A phenylalanine in a loop marked one end of the binding site on the target, a DUF1573 domain-containing protein from Parabacteroides johnsonii. From there, the site ran along a β-strand that paired with the first strand of an 82-residue minibinder. All structures and binding effects described here were computed from models of the interface, and none was measured.

Target sequence: MDKIEYDLGTVKEGNTKKQIITVRNTGISVFKLKGFTTSCDCTEATCDWKELQPGESGTVTVSYEAEQPGDFYRTVEIYGNIPNNSLMMSFIGTVE

Starting binder sequence: QSREEALESIIRRIEEAYEENKDAAAAARAAGDSDADVRIGIIVFVDAEEMSLLTPEDKEEIFRVARELSKKGLPVFIGPIN

Here is the predicted structure of the unmutated complex.
């Protein structure tokens, strides 16, 4: 399975950046979200749904603060009825 | 459902999800929606049982399709659900 990695490019120091990830359930099982974990408290993941029925889509909003110049690496894990309980998403980029 | 039917169905669902997400992002930009510039991709969930019907070559073809679509614009990823 391919790694889930988002390249955010260049972000200005001091900015809060928001990313929106669409999640689409194309299976016949209901996806049941259990929650998120993040690599640091400077990263938040939120959504306003707890389940996706077959055929439904929803969004996950990920935000973080760009505090230091240089390359960054942040993660968000999505928990639910997923093999091995979660999927990891990585967010990479450069603060200037 | 045969293996070949499963493979074709999954690829079609990935392609459709990509196009819908791309169209939604384009429509939001045209409407001046500030969130349009921050959409970064789509995760397509497929059933783990459906994936289990596939050969390793089939799975590589699915990932190849997702990578090629990602090169055209918004990143596309596939994840299994139970």
């Amino acid at each position: 399975m391919d790694k889930i990695e988002y390249d955010l490019g260049t972000v200005k120091e001091g900015n809060t950046k928001k990313q929106i990830i669409t999640v689409r359930n194309t299976g016949i099982s209901v996806f049941k979200l259990k929650g998120f974990t993040t690599s640091c408290d400077c990263t938040e993941a939120t959504c306003d749904w707890k389940e996706l029925q077959p055929g439904e889509s929803g969004t996950v909003t990920v935000s973080y603060e760009a505090e230091q110049p240089g390359d960054f690496y942040r993660t968000v894990e999505i928990y639910g009825n997923i093999p091995n309980n979660s999927l990891m998403m990585s967010f990479i980029g450069t603060v200037e | 459902q045969s293996r070949e039917e499963a493979l074709e169905s999954i690829i079609r669902r990935i392609e459709e999800a990509y196009e819908e997400n791309k169209d939604a992002a384009a429509a939001a930009r045209a409407a001046g929606d500030s969130d349009a510039d921050v959409r970064i991709g789509i995760i397509v969930f497929v059933d783990a049982e459906e994936m289990s019907l596939l050969t390793p070559e089939d799975k590589e073809e699915i990932f190849r399709v997702a990578r090629e679509l990602s090169k055209k614009g918004l990143p596309v990823f596939i994840g299994p659900i139970n």

In the starting model, binder residues 38 to 45 formed backbone hydrogen bonds along target I20 to T26. Binder F45 and I81 lay against that phenylalanine, F31, while R13 in the first helix hydrogen-bonded to target T26. Each mutant was made from the best design up to that point, called the working design, and compared with it. All mutations were in the binder.

## Mutant 1

G41->N/V44->K/F45->M ranked far worse and was discarded. All three positions lay in the pairing strand, where F45 had rested on target V23, F31 and I82, and V44 on T26. The mutant could not be placed reliably on the target, so the responsible change remained unknown.

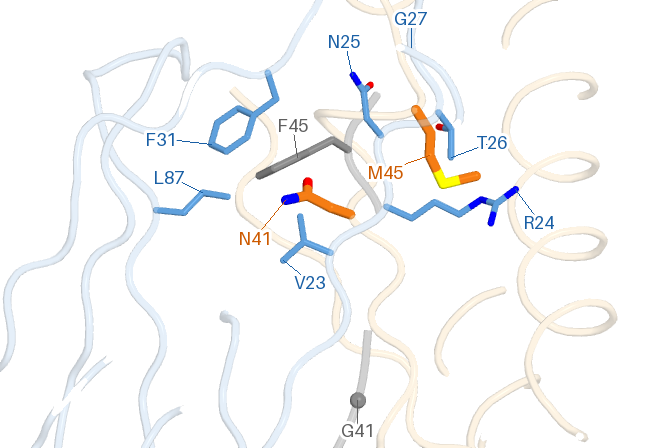
F45->M and G41->N laid onto the earlier pose near target V23 and F31, with old side chains gray, new ones orange and target residues blue. The close-ups each come from a single predicted structure, whose polar contacts are dashed; a bond that most other predictions lack is treated as absent in the text.

## Mutant 2

D33->E/G41->S/F45->L ranked better and became the working design. Glycine 41 had offered only backbone bonding, whereas serine added hydrogen bonds to target Y6 and Q19, suggesting that a small hydroxyl suited these polar neighbors. L45 gave up target I82 but stayed on V23 and F31 and reached R24 and N25. Position 33 had no stable contact before or after.

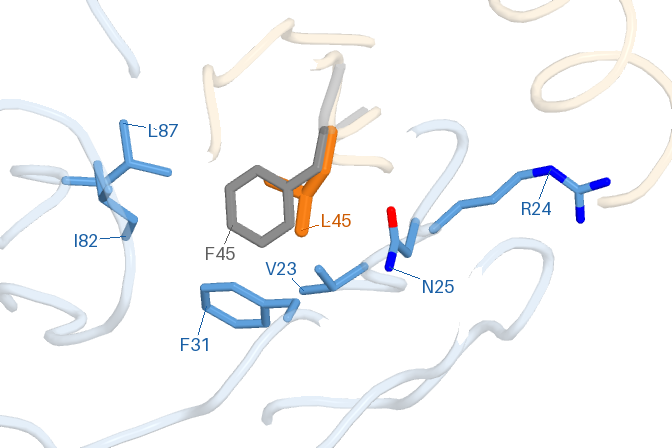
F45->L beside target V23, R24, N25 and F31.

## Mutant 3

The calculation favored A36->E/F63->E/P80->V, and all three mutations were carried forward. In the third helix, E63 kept the phenylalanine's contact with target M1 and added a hydrogen bond to its backbone, a plausible benefit beside the polar chain terminus. V80 retained target P83 but left M1, and loop residue E36 only grazed target K12.

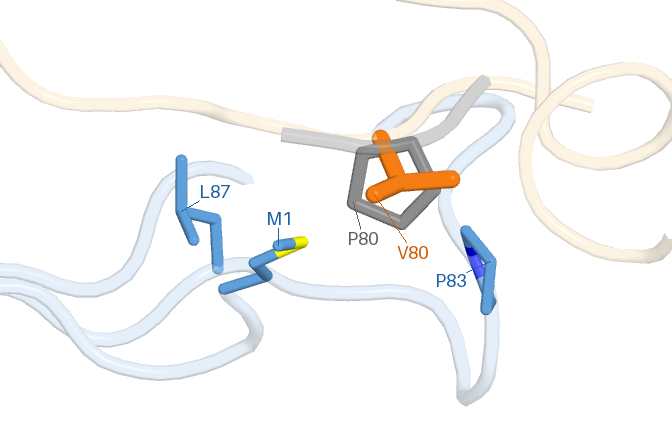
P80->V with target M1, P83 and L87.

## Mutant 4

With S41->W/L45->N/V80->Y, predicted affinity decreased sharply, and the working design was kept. No dependable pose emerged. Tryptophan may have crowded the space that serine occupied beside target Y6, and asparagine would have put a polar amide against V23 and F31, but neither explanation could be separated from the change at 80.

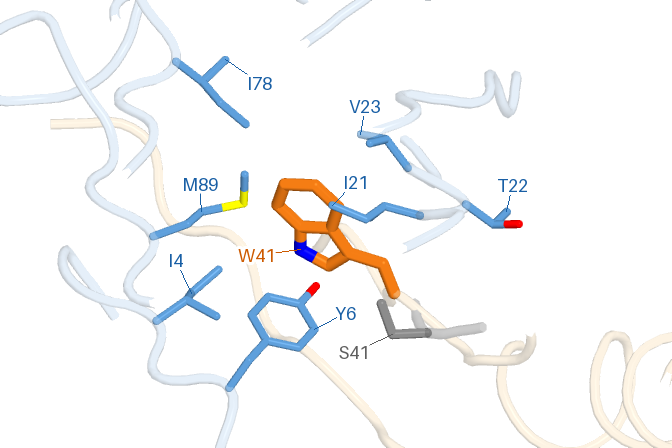
S41->W laid onto the earlier pose near target Y6, I21 and M89.

## Mutant 5

N21->S/V38->D/D47->M/N82->T was predicted to be neutral and was not adopted. At the end of the pairing strand, M47 replaced the aspartate's hydrogen bonds to target I28 and S29 with packing along G27 to S29, so those bonds appeared dispensable. D38 stayed on target I20, the C-terminal T82 remained bonded to N81, and S21, like the asparagine, only brushed T22.

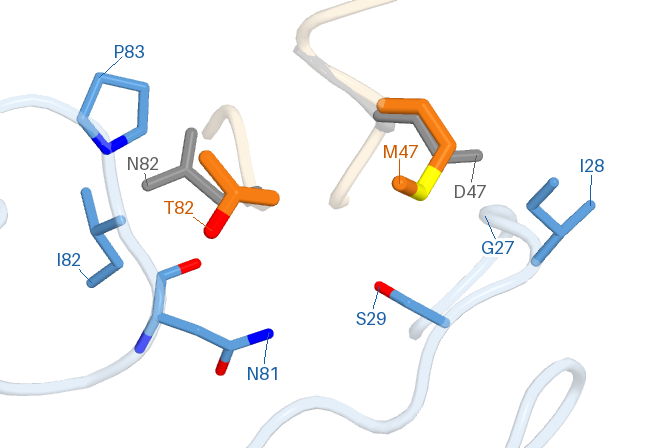
N82->T and D47->M near target I28, S29, N81 and P83.

## Mutant 6

A17->Q/R39->F/E63->L was disfavored by the calculation and set aside. The new contacts did not explain this: Q17 bonded to target R24, and F39 spread across Y6, L8, K17 to Q19 and Y64. The cost may have lain in lost polar interactions, including the bonds from binder 39 to the target L8 backbone, 63 to M1 and S41 to Y6, and the salt bridge from D37 to K17.

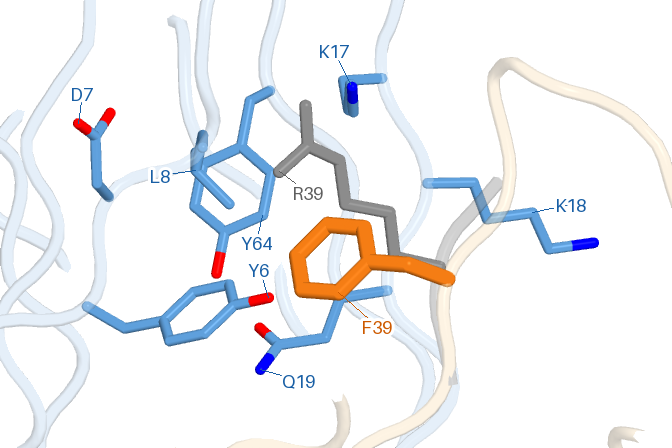
R39->F among target Y6, L8, K17, Q19 and Y64.

## Mutant 7

R13->T/N21->A/I43->V/D47->E was predicted to be strongly deleterious and was dropped. T13 still touched target T26 but lacked the arginine's hydrogen bonds, and in the middle of the strand the shorter V43 kept target I21 while losing I4. These losses of reach seemed the likeliest causes, since E47 preserved the aspartate's hydrogen bonds and A21 gave up only a marginal contact.

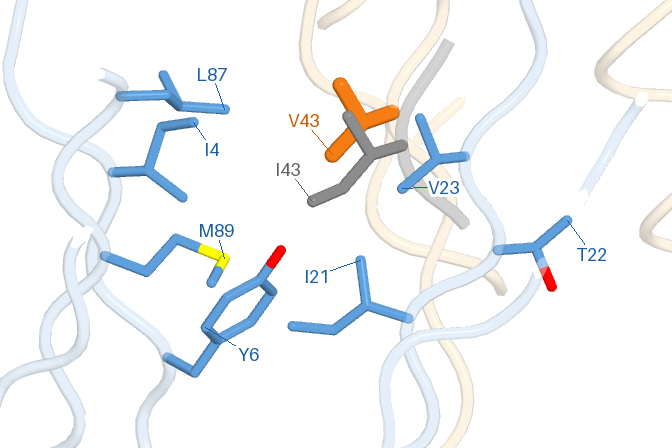
I43->V with target I4, I21 and V23.

## Mutant 8

Predicted affinity was essentially unchanged by N21->E/E36->S/R39->Q, so the working design stood. E21 hydrogen-bonded to target T22 and S36 made a backbone bond to K17. Q39 lost the arginine's contacts with target L8 but preserved pairing with K18 and I20, suggesting that this position contributed mainly through its backbone.

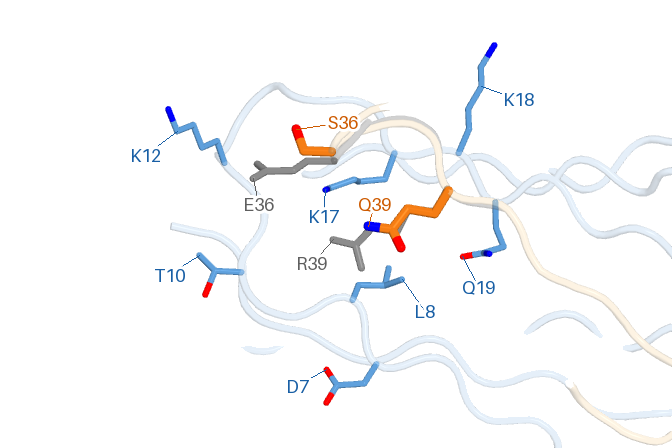
R39->Q and E36->S near target L8, K12 and K17.

## Mutant 9

R39->Y/V44->W/F77->I ranked much worse and was not retained. Y39 lay against target L8, K17 and Q19, and W44 sat on T26 as valine had. In the second strand, I77 kept target I4 but lost E5 and Y6. Binder R13 also lost its bond to the T26 side chain, possibly because the tryptophan crowded it.

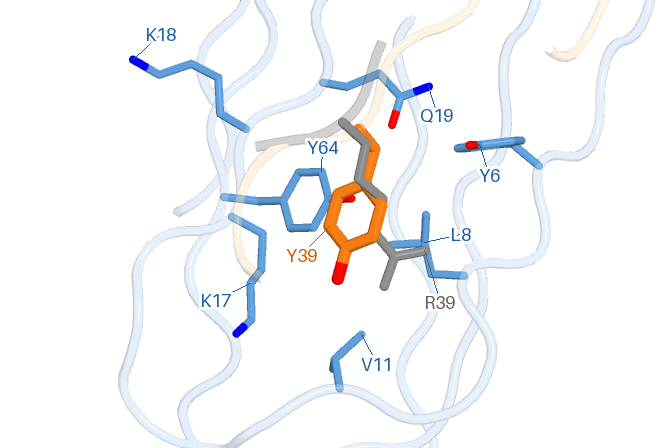
R39->Y beside target L8, K17 and Q19.

## Mutant 10

Predicted affinity increased with I40->R/I42->V/L74->I/G79->M, which became the working design. In the second strand, G79 had scarcely reached the target, whereas methionine packed against target F31, I78, I82 and L87. Covering this hydrophobic patch was the most plausible source of the gain, although it was not tested alone. R40 and V42 settled onto target I20 and T22, binder E36 gained a salt bridge to K17, and position 74 still made no lasting contact.

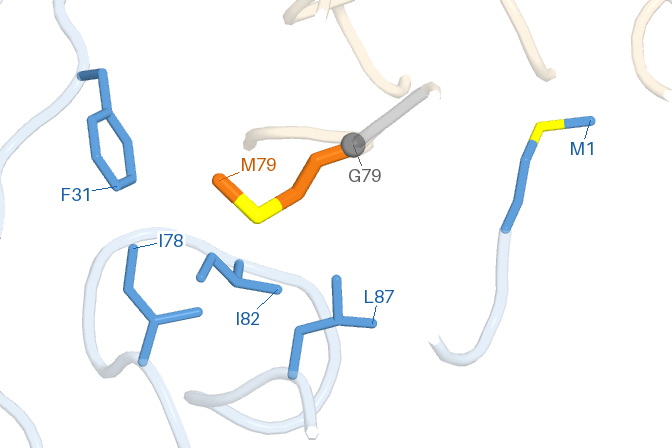
G79->M with target F31, I78, I82 and L87.

## Mutant 11

E36->M/V38->G/N82->T ranked worse and was discarded. M36 lost the glutamate's interactions with target K12 and K17, and G38 retained little of the valine's contact with I20. Binder D37 also lost its salt bridge and its pairing with target K18, so flexible glycine may have loosened this end of the strand. T82 kept the asparagine's contacts.

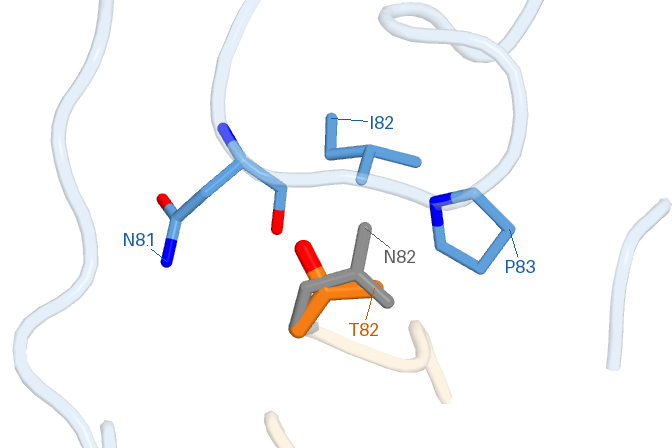
N82->T beside target N81, I82 and P83.

## Mutant 12

The calculation disfavored E33->V/V42->N/I43->W, leaving the working design in place. V33 lost a faint contact with target I20, and N42 traded packing on T22 for a bond to R24. W43 extended beyond target I4 and I21 to V23, I78 and M89 and bonded to Y6, so its contacts did not explain the decline. Asparagine's poorer preference for strands may have contributed, as may the separation of binder N21 from T22.

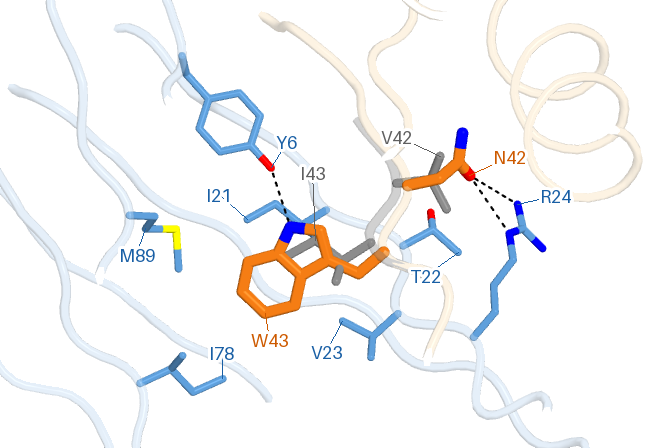
I43->W and V42->N near target Y6, I21, T22, R24 and M89.

## Mutant 13

Predicted affinity decreased with D37->P/S41->E/I62->V/I78->V, and the mutant was dropped. P37 could not keep the salt bridge to target K17. E41 still bonded to Q19 but no longer to Y6, consistent with a site better suited to a small polar group. Binder V62 lost a slight contact with target M1, while V78 stayed against it.

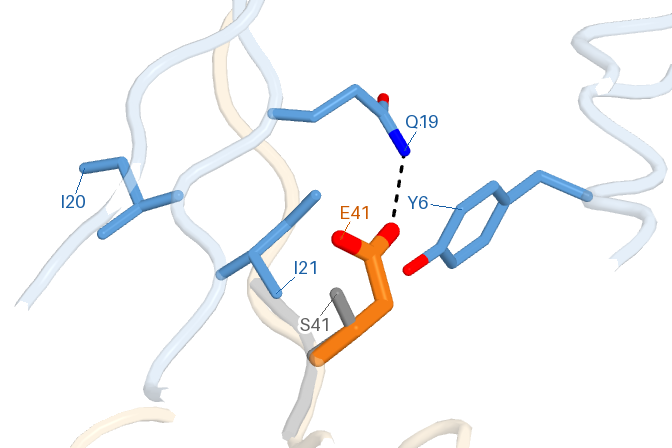
S41->E with target Y6 and Q19.

## Mutant 14

R13->S/E16->Y/D47->E/F77->H was predicted to be deleterious and was not kept. Like threonine before it, S13 lacked the hydrogen bonds to target T26, again suggesting a role for arginine, although both mutants also carried E47. That glutamate preserved the aspartate's contacts, Y16 packed on target R24, and H77 kept I4 and Y6 but lost E5. The salt bridges to target K17 also disappeared.

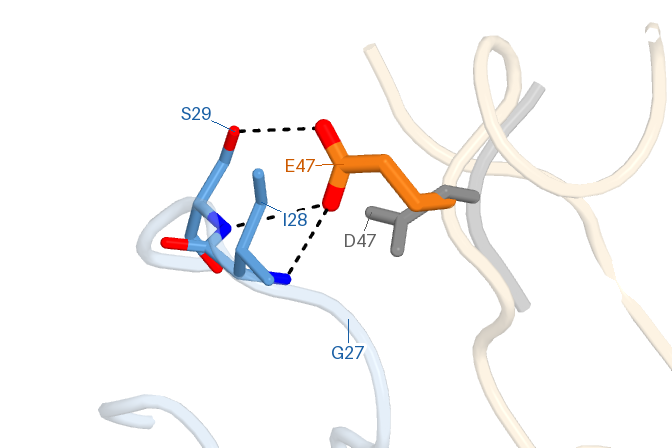
D47->E beside target G27, I28 and S29.

## Mutant 15

E36->L/R39->A/K59->R ranked about level with the working design and did not replace it. A39 lost target L8 but maintained strand pairing, and R59 lay on M1 as lysine had. L36 made only a backbone bond to target K17, and the salt bridges from binder 36 and 37 were both lost, which implied that these exposed charge pairs added little.

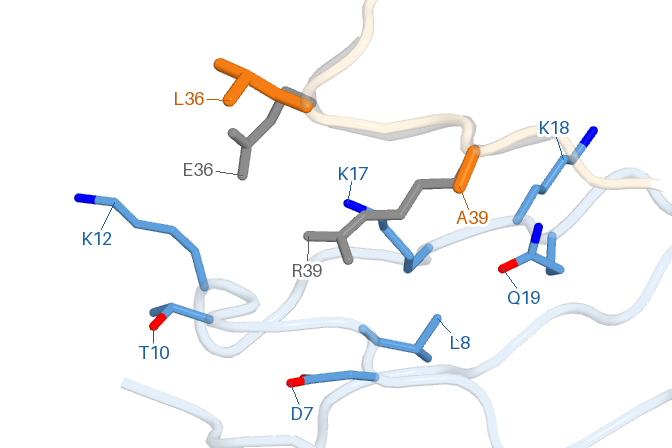
R39->A and E36->L near target L8, K12 and K17.

## Mutant 16

The calculation was indifferent to E36->I/L45->I/F77->E, so the working design was retained. I45 kept leucine's contacts with target V23, N25 and F31, as might be expected of a similarly sized hydrophobe, and I36 behaved like L36. E77 touched only target I4, as I77 had, making the loss of the ring an unlikely sole explanation for mutant 9.

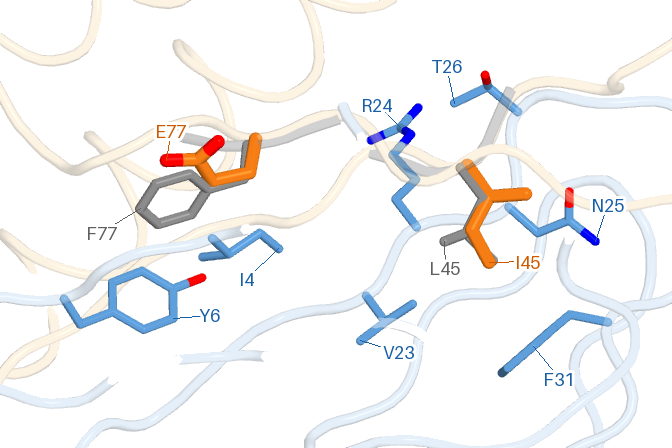
L45->I and F77->E with target I4, Y6, V23 and F31.

## The resulting design

Mutant 10, which also carried the mutations of mutants 2 and 3, was the best design overall. It ranked far better than the starting binder, and its interface was predicted with confidence.

Final binder sequence: QSREEALESIIRRIEEAYEENKDAAAAARAAGESDEDVRRSVIVLVDAEEMSLLTPEDKEEIERVARELSKKGIPVFIMVIN

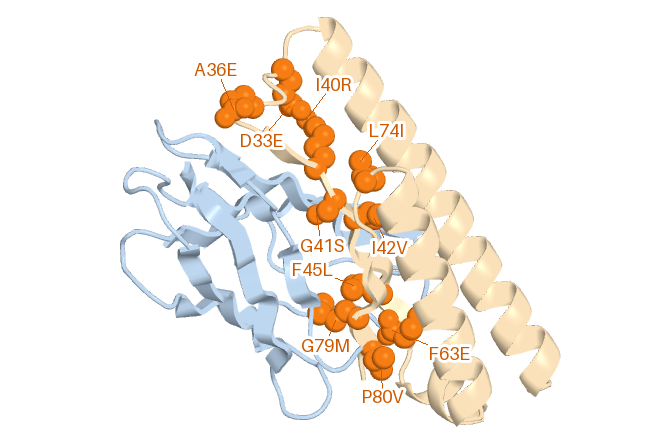
The final complex, with the target pale blue, the binder pale orange and side chains differing from the start as orange spheres.

Because mutations were always combined, the preferences at individual positions remained inferences. The predictions favored a binder strand paired along target K18 to T26, with a small hydroxyl at 41 for Y6 and Q19, isoleucine at 43 for I4 and I21, and leucine or isoleucine at 45 for V23 and F31. They also favored methionine at 79 on the hydrophobic patch around target F31, arginine at 13 with valine at 44 beside T26, and glutamate at 63 near M1.

Binder positions 21, 36, 47, 77 and 82 each tolerated some replacement, and 39 accepted glutamine or alanine. The changes to avoid were those seen only in disfavored mutants, notably aromatic rings at 39, side chains larger than serine at 41, valine or tryptophan at 43, lysine or tryptophan at 44, asparagine or methionine at 45, short side chains at 13, and proline at 37 or glycine at 38 where the pairing strand began.